# Substitutions in a minibinder against ribosomal protein uS9

The target was bacterial uS9, a protein of the small ribosomal subunit, and the binder was a 63-residue helical miniprotein.

Target sequence: MSRIYATGKRKTAVAKVWLTKGSGKITVNGMSLDEWLGGHEALKLRVRLPLALTKMSESVDVVATTLGGGYSAQADALKHGISKALCAMDDNLRSVLKPHGLLTRDARVVERKKYGKHKARRSPQFSKR

Starting binder: MTIKELTDLINNSEGMSIKERKALARQYIAAFGDSPITYMGLTKEIGEDWLAYLEELEEEENQ

The two are predicted to dock like this:
């Protein structure tokens, strides 16, 4: 099995992720997951979540680099990248990952969250369907 | 500024503007020079990817 590459992003953090067939090793920035996150057990669980949901935790090795934001944002960027790489490896895994929101970048910085509209929309509603 | 110092600033940059983060990204990239050195598994390449992502975010902000 060749190496599968994907990127993940969260807020202003990025992760570069490579998956290979393996035994479940996760290496981030040259460190094991335990070394990288220390005592932040909740963040380690977030990183492992896509592997656990797809039951690939012991079937692949993960090598990644991360930068930007804080460690929480980096962990989420890594989670996103692993999820994308899993779908690239086997598209059937998409049905498992998508409902949990693992395939979308959650940290858009583009605009403030507003509840009312400030601009006219071109087609705000359709009677179709 | 060392790669370690720049990495620490970048990883604590939550309050900075995108413009300020781009400046850190450029300094990070420059700190590697022409050498394929690494620091704690970090490379010049992740800095380049981070700069490109920040440019995307800035473009989205300016649309």
């Amino acid at each position: 099995m060749s190496r599968i590459y994907a990127t993940g992003k969260r807020k202003t953090a990025v992760a570069k992720v490579w998956l290979t067939k393996g035994s479940g090793k996760i290496t981030v920035n040259g460190m094991s997951l335990d070394e990288w996150l220390g005592g932040h057990e909740a963040l380690k669980l977030r990183v492992r979540l896509p592997l656990a949901l797809t039951k690939m935790s012991e079937s692949v090795d993960v090598v990644a680099t991360t930068l930007g934001g804080g460690y929480s944002a980096q962990a989420d960027a890594l989670k996103h990248g692993i999820s994308k790489a899993l779908c690239a490896m086997d598209d059937n895994l998409r049905s498992v990952l998508k409902p949990h929101g693992l395939l979308t970048r959650d940290a858009r910085v583009v605009e403030r969250k507003k509840y009312g509209k400030h601009k006219a929309r071109r087609s705000p509603q359709f009677s179709k369907r | 500024m060392t790669i370690k110092e720049l990495t620490d600033l970048i990883n604590n940059s939550e309050g900075m503007s995108i413009k300020e983060r781009k400046a850190l990204a450029r300094q990070y990239i420059a700190a590697f020079g022409d050498s394929p050195i690494t620091y704690m598994g970090l490379t010049k390449e992740i800095g380049e990817d981070w700069l490109a992502y920040l440019e995307e975010l800035e473009e989205e902000e300016n649309q």

All structures were computed rather than measured, and every effect on binding reflects how a structure predictor judged the interface.

The starting binder laid its third helix across the target's strands. Binder Ile46 and Trp50 covered target Val14 and Leu67, while binder Tyr53 lay among target Lys9, Thr12, Val14 and Arg105. Binder Glu45 and Asp49 formed salt bridges with target Lys16, as did Glu56 with target Lys9 and Glu60 with target Arg105. From the first two helices, Ile10 and Tyr28 met target Leu67, Asn11 hydrogen-bonded to target Gly68 and Gln74, and Arg21 to target Thr12.

Each round altered the running best, initially this design, and was compared with it.

## Round 1: I10A

I10A, in the first helix, was predicted to be harmless. Alanine still reached target Leu67, and neighbouring binder Asn11 now leaned on it too, suggesting that isoleucine's bulk was dispensable. The starting design remained the running best.

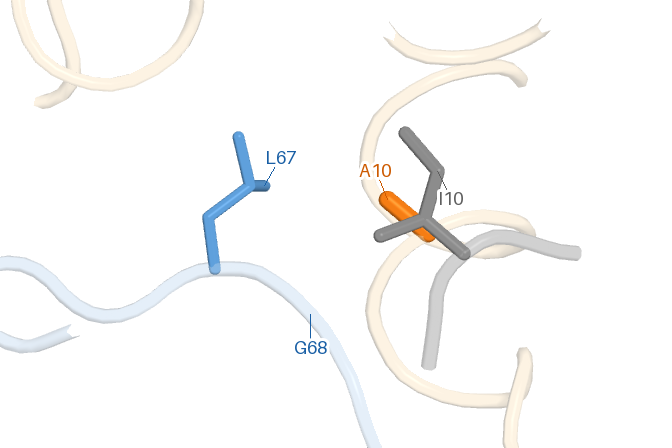
I10A beside target Leu67 and Gly68, with the old side chain gray, the new one orange and target residues blue. In every panel, a dashed line is a polar contact in that particular model; only those that persist from model to model count as bonds in the text.

## Round 2: Y28F

With Y28F, in the second helix, the modelled interface improved. Both rings rested against target Leu67, and dropping the hydroxyl may suit that nonpolar neighbour. Binder Leu42 gained contact with target Thr65 and binder Tyr53 with target Lys11, although binder Glu45 lost its salt bridge. Phe28 was carried forward.

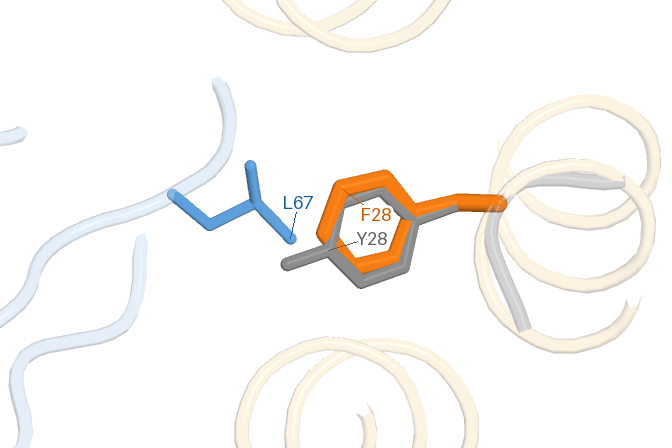
Y28F near target Leu67, with the old binder laid onto the new pose.

## Round 3: G41A

The predicted effect of G41A was strongly negative. This loop glycine had only grazed target Thr65, and the variant could not be placed reliably on the target. So slight a contact did not explain the result, and the substitution was dropped.

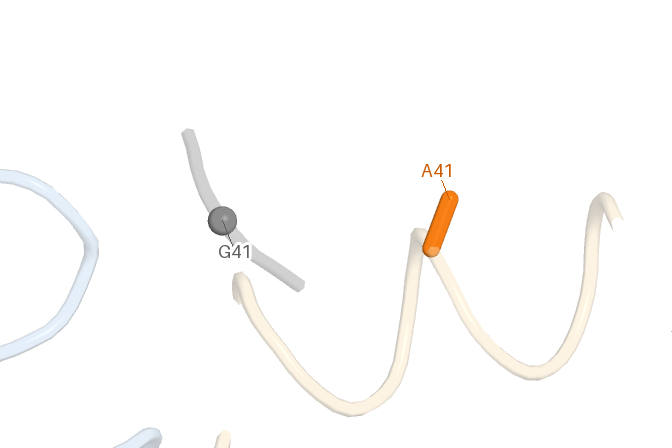
G41A laid onto the earlier pose, with no target residue close enough to draw.

## Round 4: I10R and Y53D

I10R with Y53D scored far below the running best and gave no trustworthy binding arrangement. Binder Tyr53 had spanned target Lys9, Lys11, Thr12, Val14 and Arg105, a surface that a short aspartate could hardly cover. Arginine also brought charge to a position facing target Leu67. Either could have been responsible, and neither was kept.

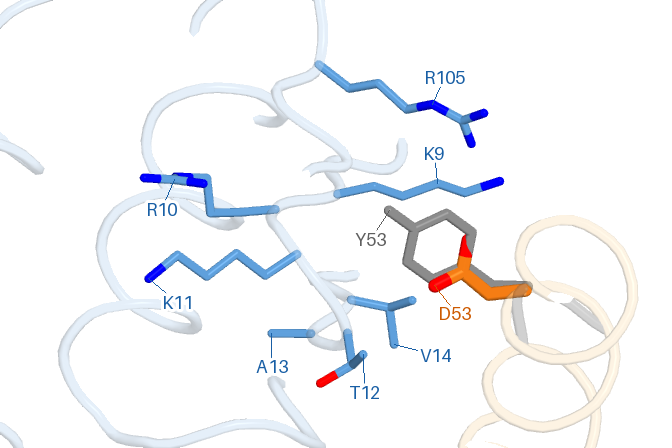
Y53D laid onto the earlier pose, near target Lys9 through Val14 and Arg105.

## Round 5: G47A

The G47A variant was expected to be a weaker binder and was set aside. Both residues at this third-helix position only brushed target Leu67. Binder Glu45 regained its salt bridge, but binder Glu14 lost its packing against target Gly69. The added methyl may have shifted the fit, though the local contacts showed no clear cause.

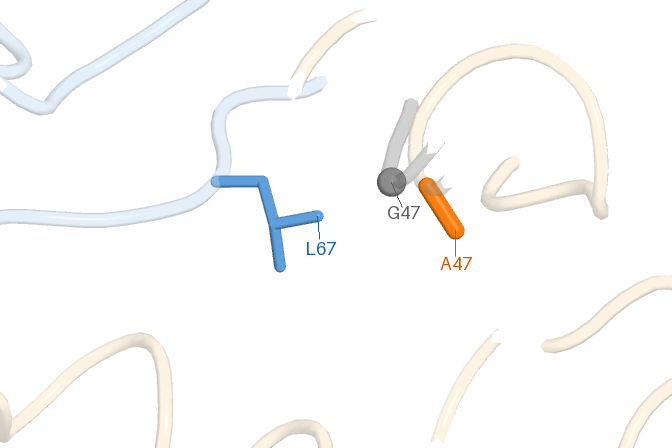
G47A beside target Leu67.

## Round 6: E14K and E56I

The modelled interface deteriorated with E14K and E56I, and the binder's placement became uncertain. Binder Glu14, in a loop, had touched target Gly69 and hydrogen-bonded to the Gly70 backbone; binder Glu56 had paired with target Lys9. The pair made the binder more positive opposite a basic surface, a possible cause, but their effects could not be separated. Both were discarded.

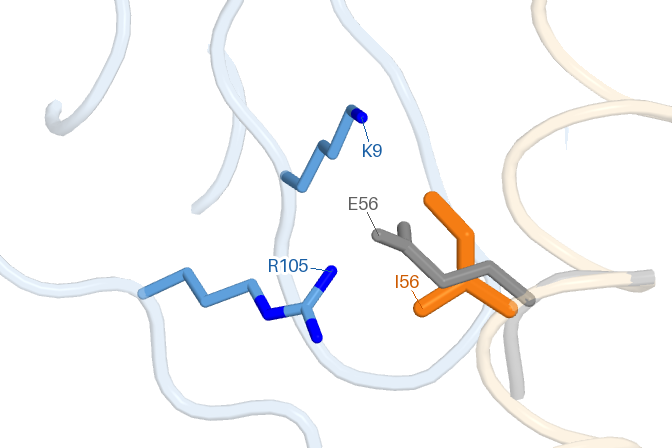
E56I laid onto the earlier pose, near target Lys9 and Arg105.

## Round 7: E56Y

E56Y scored about level with the running best and was not adopted. The third helix gave up its salt bridge to target Lys9, and the tyrosine merely skimmed target Arg105. That bridge therefore seemed dispensable, and its loss alone was unlikely to explain round 6.

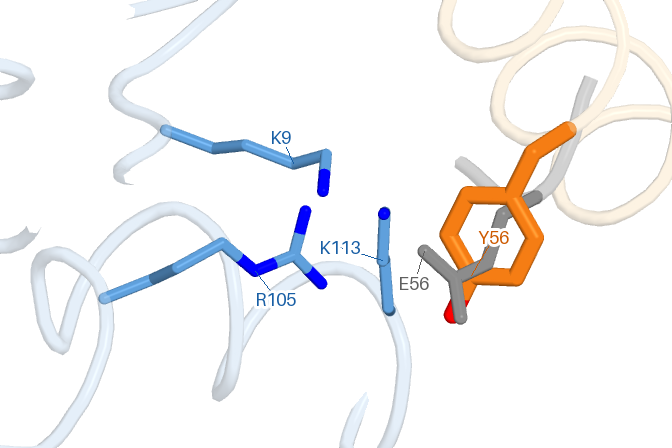
E56Y with target Lys9, Arg105 and Lys113.

## Round 8: I10A and R21Q

Together, I10A and R21Q gave a design expected to be a stronger binder, and it became the running best. Binder Gln21 preserved arginine's hydrogen bond and packing with target Thr12, and binder Ala10 still met target Leu67. The backbones of binder Ala10, Asn12 and Ser13 now hydrogen-bonded to target Gly69, and binder Glu14 paired with target Lys11. Binder Asn11 lost its bond to target Gly68, and Glu56 its salt bridge.

The smaller side chains may have let the binder's loop settle against the target's glycine-rich loop. I10A had been neutral before Phe28 was present, but R21Q was never tested alone, so neither could take sole credit.

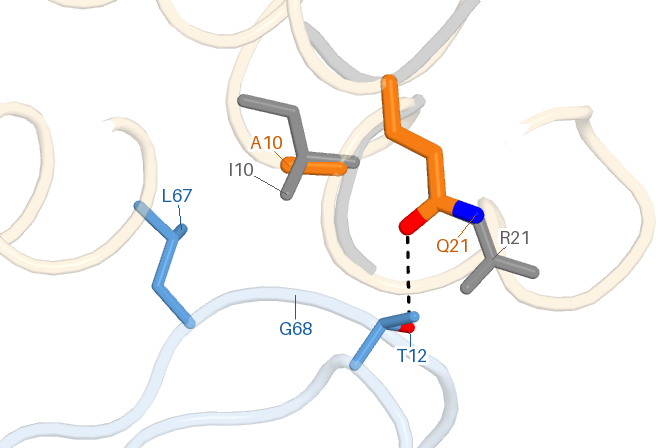
I10A and R21Q near target Thr12, Leu67 and Gly68, with the old binder laid onto the new pose.

## Round 9: E45K

E45K had an essentially neutral predicted effect and was not retained. Glutamate and lysine at this third-helix position both made only marginal contact with target Lys16, which probably explains why reversing the charge mattered so little.

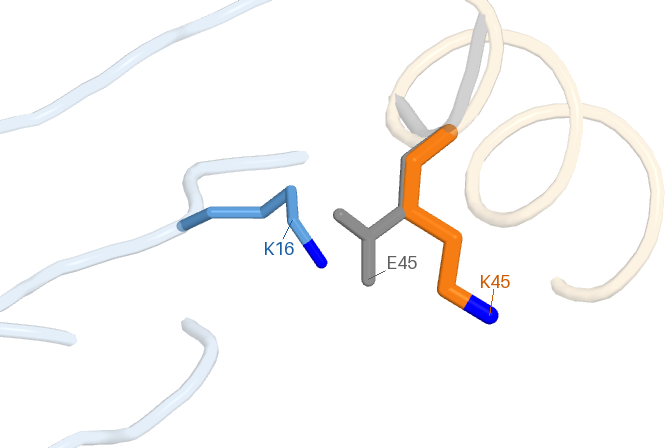
E45K near target Lys16, with the old binder laid onto the new pose.

## Round 10: A10E and N12M

A10E with N12M was predicted to be very harmful, and no dependable pose emerged. Both original residues had bonded to target Gly69 through their backbones. Glutamate put a charge beside target Leu67, while methionine may have changed the loop's preferred shape. The two could not be disentangled, and both were dropped.

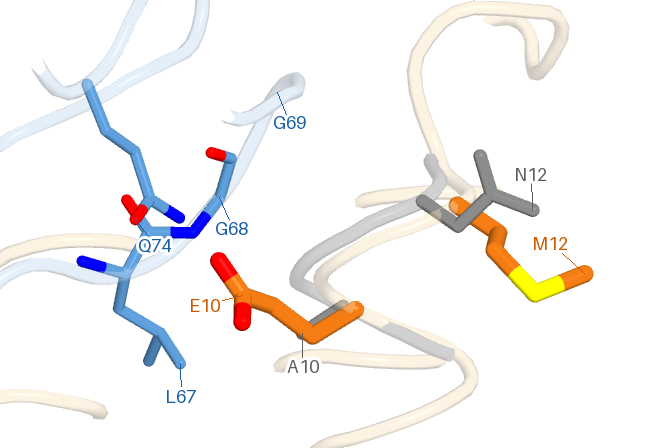
A10E and N12M laid onto the earlier pose, near target Leu67, Gly68, Gly69 and Gln74.

## Round 11: Q21W and L57Y

With Q21W and L57Y, the modelled interface deteriorated sharply. Binder Trp21 lacked glutamine's hydrogen bond to target Thr12 and spread onto Gly68 and Gly69. Binder Tyr57, in the third helix, kept leucine's contact with target Thr12 and added Lys11. Despite gains elsewhere, binder Asn12 and Ser13 lost their backbone pairing with target Gly69, and binder Ala10 left target Leu67. The combined bulk probably displaced the loop, and neither substitution was kept.

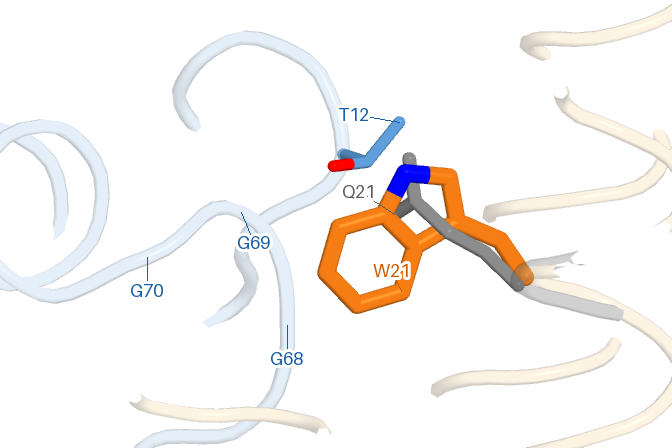
Q21W near target Thr12 and Gly68 through Gly70, with the old binder laid onto the new pose.

## Round 12: T38E

T38E left the modelled interface about as good as before. Neither residue at this loop position engaged the target consistently, so the new charge apparently found no partner. The running best stood.

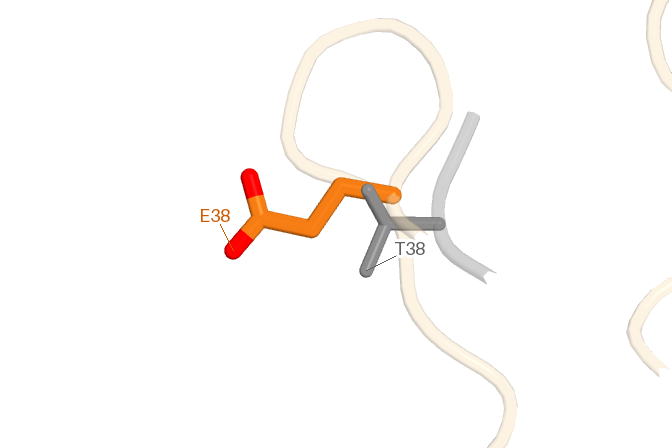
T38E, with no target residue close enough to draw.

## Round 13: N11R

N11R, in the first helix, scored below the running best and was rejected. Asparagine had touched target Tyr71 and hydrogen-bonded to Gln74. Arginine touched both and reached target Trp36, bonding to its backbone, but the Gln74 hydrogen bond disappeared. A short, well-placed amide seemed to suit this site better than a long, charged side chain with more contacts.

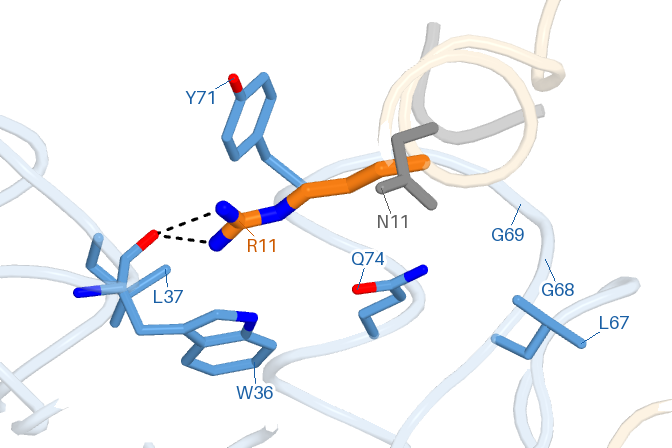
N11R among target residues including Trp36, Tyr71 and Gln74.

## Round 14: G41A

G41A, tried on the current running best, was predicted to be helpful and was carried forward. Where glycine had grazed target Thr65, alanine nestled against target Asn29, plausibly adding a little buried surface. The same substitution had scored far lower in round 3, before I10A and R21Q, so its effect apparently depended on the rest of the binder.

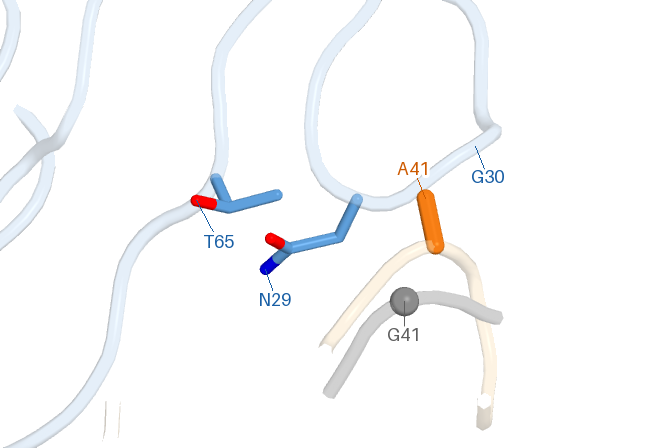
G41A with target Asn29, Gly30 and Thr65.

## Round 15: S13Y

The S13Y variant was expected to be a much weaker binder. Serine had hydrogen-bonded to the backbone of target Gly69, including through its own backbone. Tyrosine lay against target Gly69 and Gly70 without those bonds, and binder Asn12 lost its backbone bond too. The ring probably prevented the loops from approaching closely, and serine stayed.

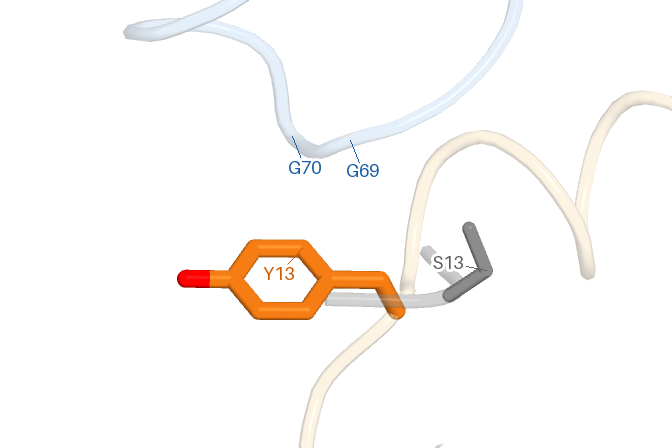
S13Y near target Gly69 and Gly70, with the old binder laid onto the new pose.

## Round 16: Q27E

For Q27E, the predicted effect was negligible, and the running best was unchanged. This second-helix position had no lasting contact with the target as either amide or acid.

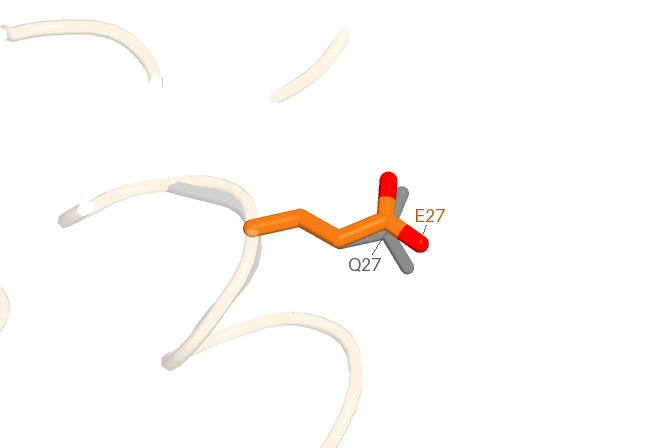
Q27E, with no target residue close enough to draw.

## Round 17: E45D

E45D was predicted to be harmless but was not adopted. Glutamate had rested against target Lys16, which the shorter aspartate scarcely reached. Together with round 9, this suggested that binder position 45 contributed little.

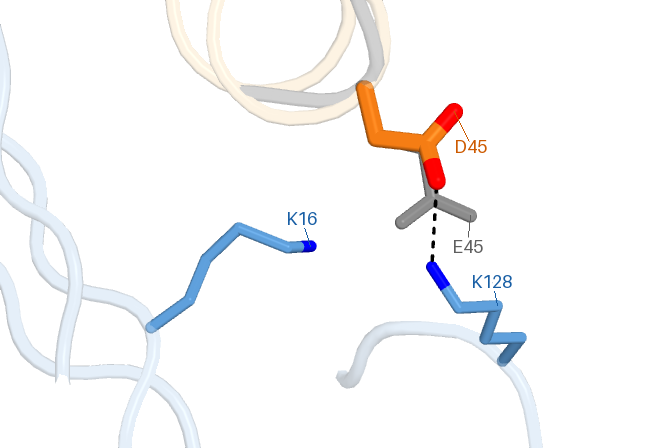
E45D with target Lys16 and Lys128, with the old binder laid onto the new pose.

## Round 18: Q21K

The predicted effect of Q21K was negative, so glutamine stayed. Lysine still touched target Thr12 but no longer hydrogen-bonded to it. Tryptophan had also lacked that bond, whereas arginine and glutamine made it, suggesting that the bond mattered, although it could not account for any difference between those last two.

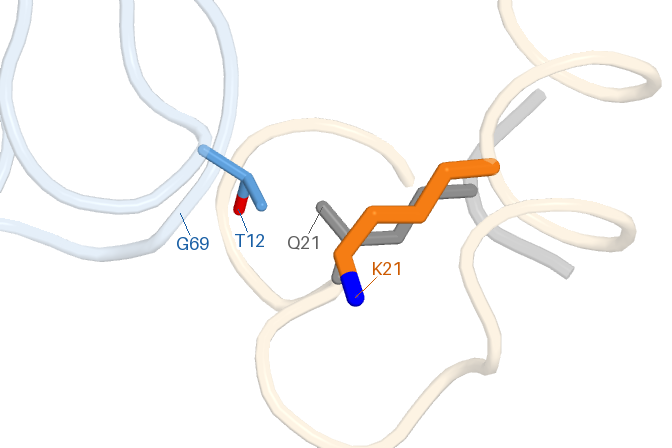
Q21K near target Thr12 and Gly69.

## Round 19: S35P

S35P scored above the running best and was kept. Neither residue at this loop position made sustained contact with the target, and binder Ala10 lost its backbone bond to target Gly69. The contacts did not explain the gain; proline may have stiffened the loop in a useful shape.

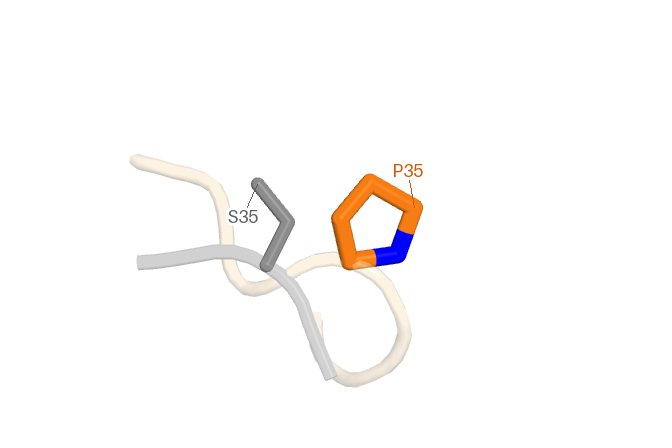
S35P, with no target residue close enough to draw.

## The resulting design

The best design overall carried I10A, R21Q, Y28F, S35P and G41A. It scored far above the starting design, and its interface was predicted with confidence.

Final binder: MTIKELTDLANNSEGMSIKEQKALARQFIAAFGDPPITYMALTKEIGEDWLAYLEELEEEENQ

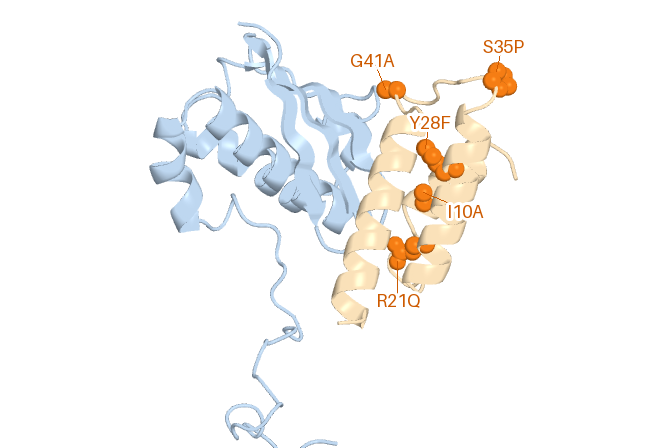
The final complex, with the target pale blue, the binder pale orange and side chains that differ from the start as orange spheres.

## What the target wants

The predictions favored a nonpolar core over target Val14 and Leu67, formed by binder Ile46 and Trp50 and flanked by Ala10 and Phe28. Binder Tyr53 extended it toward target Lys9 and Arg105. Ile46 and Trp50 were never varied, and Tyr53 only within a pair, so their importance rests mainly on their contacts.

Around that core, the predictions favored compact polar residues: binder Asn11 bonding to target Gln74, Gln21 to target Thr12, and Asn12 and Ser13 pairing with the target Gly69 backbone. Alanine at binder position 41 helped only with Ala10 and Gln21 already present, and proline at 35 helped without a direct contact.

Binder Glu14, Asp49, Glu56 and Glu60 met target Lys11, Lys16, Lys9 and Arg105 respectively, though the Glu56 bridge appeared optional. Binder positions 27, 38 and 45 tolerated the substitutions tried.

The predictions argued against a bulky ring at binder position 13, arginine at 11, lysine at 21 and alanine at 47. Charge at 10, aspartate at 53 and aromatics at 21 and 57 were suspect too, but were tested only in pairs. Overall, the predictions favored preserving the close hydrogen bonds at target Thr12, Gly69 and Gln74 over reaching for more surface with larger side chains.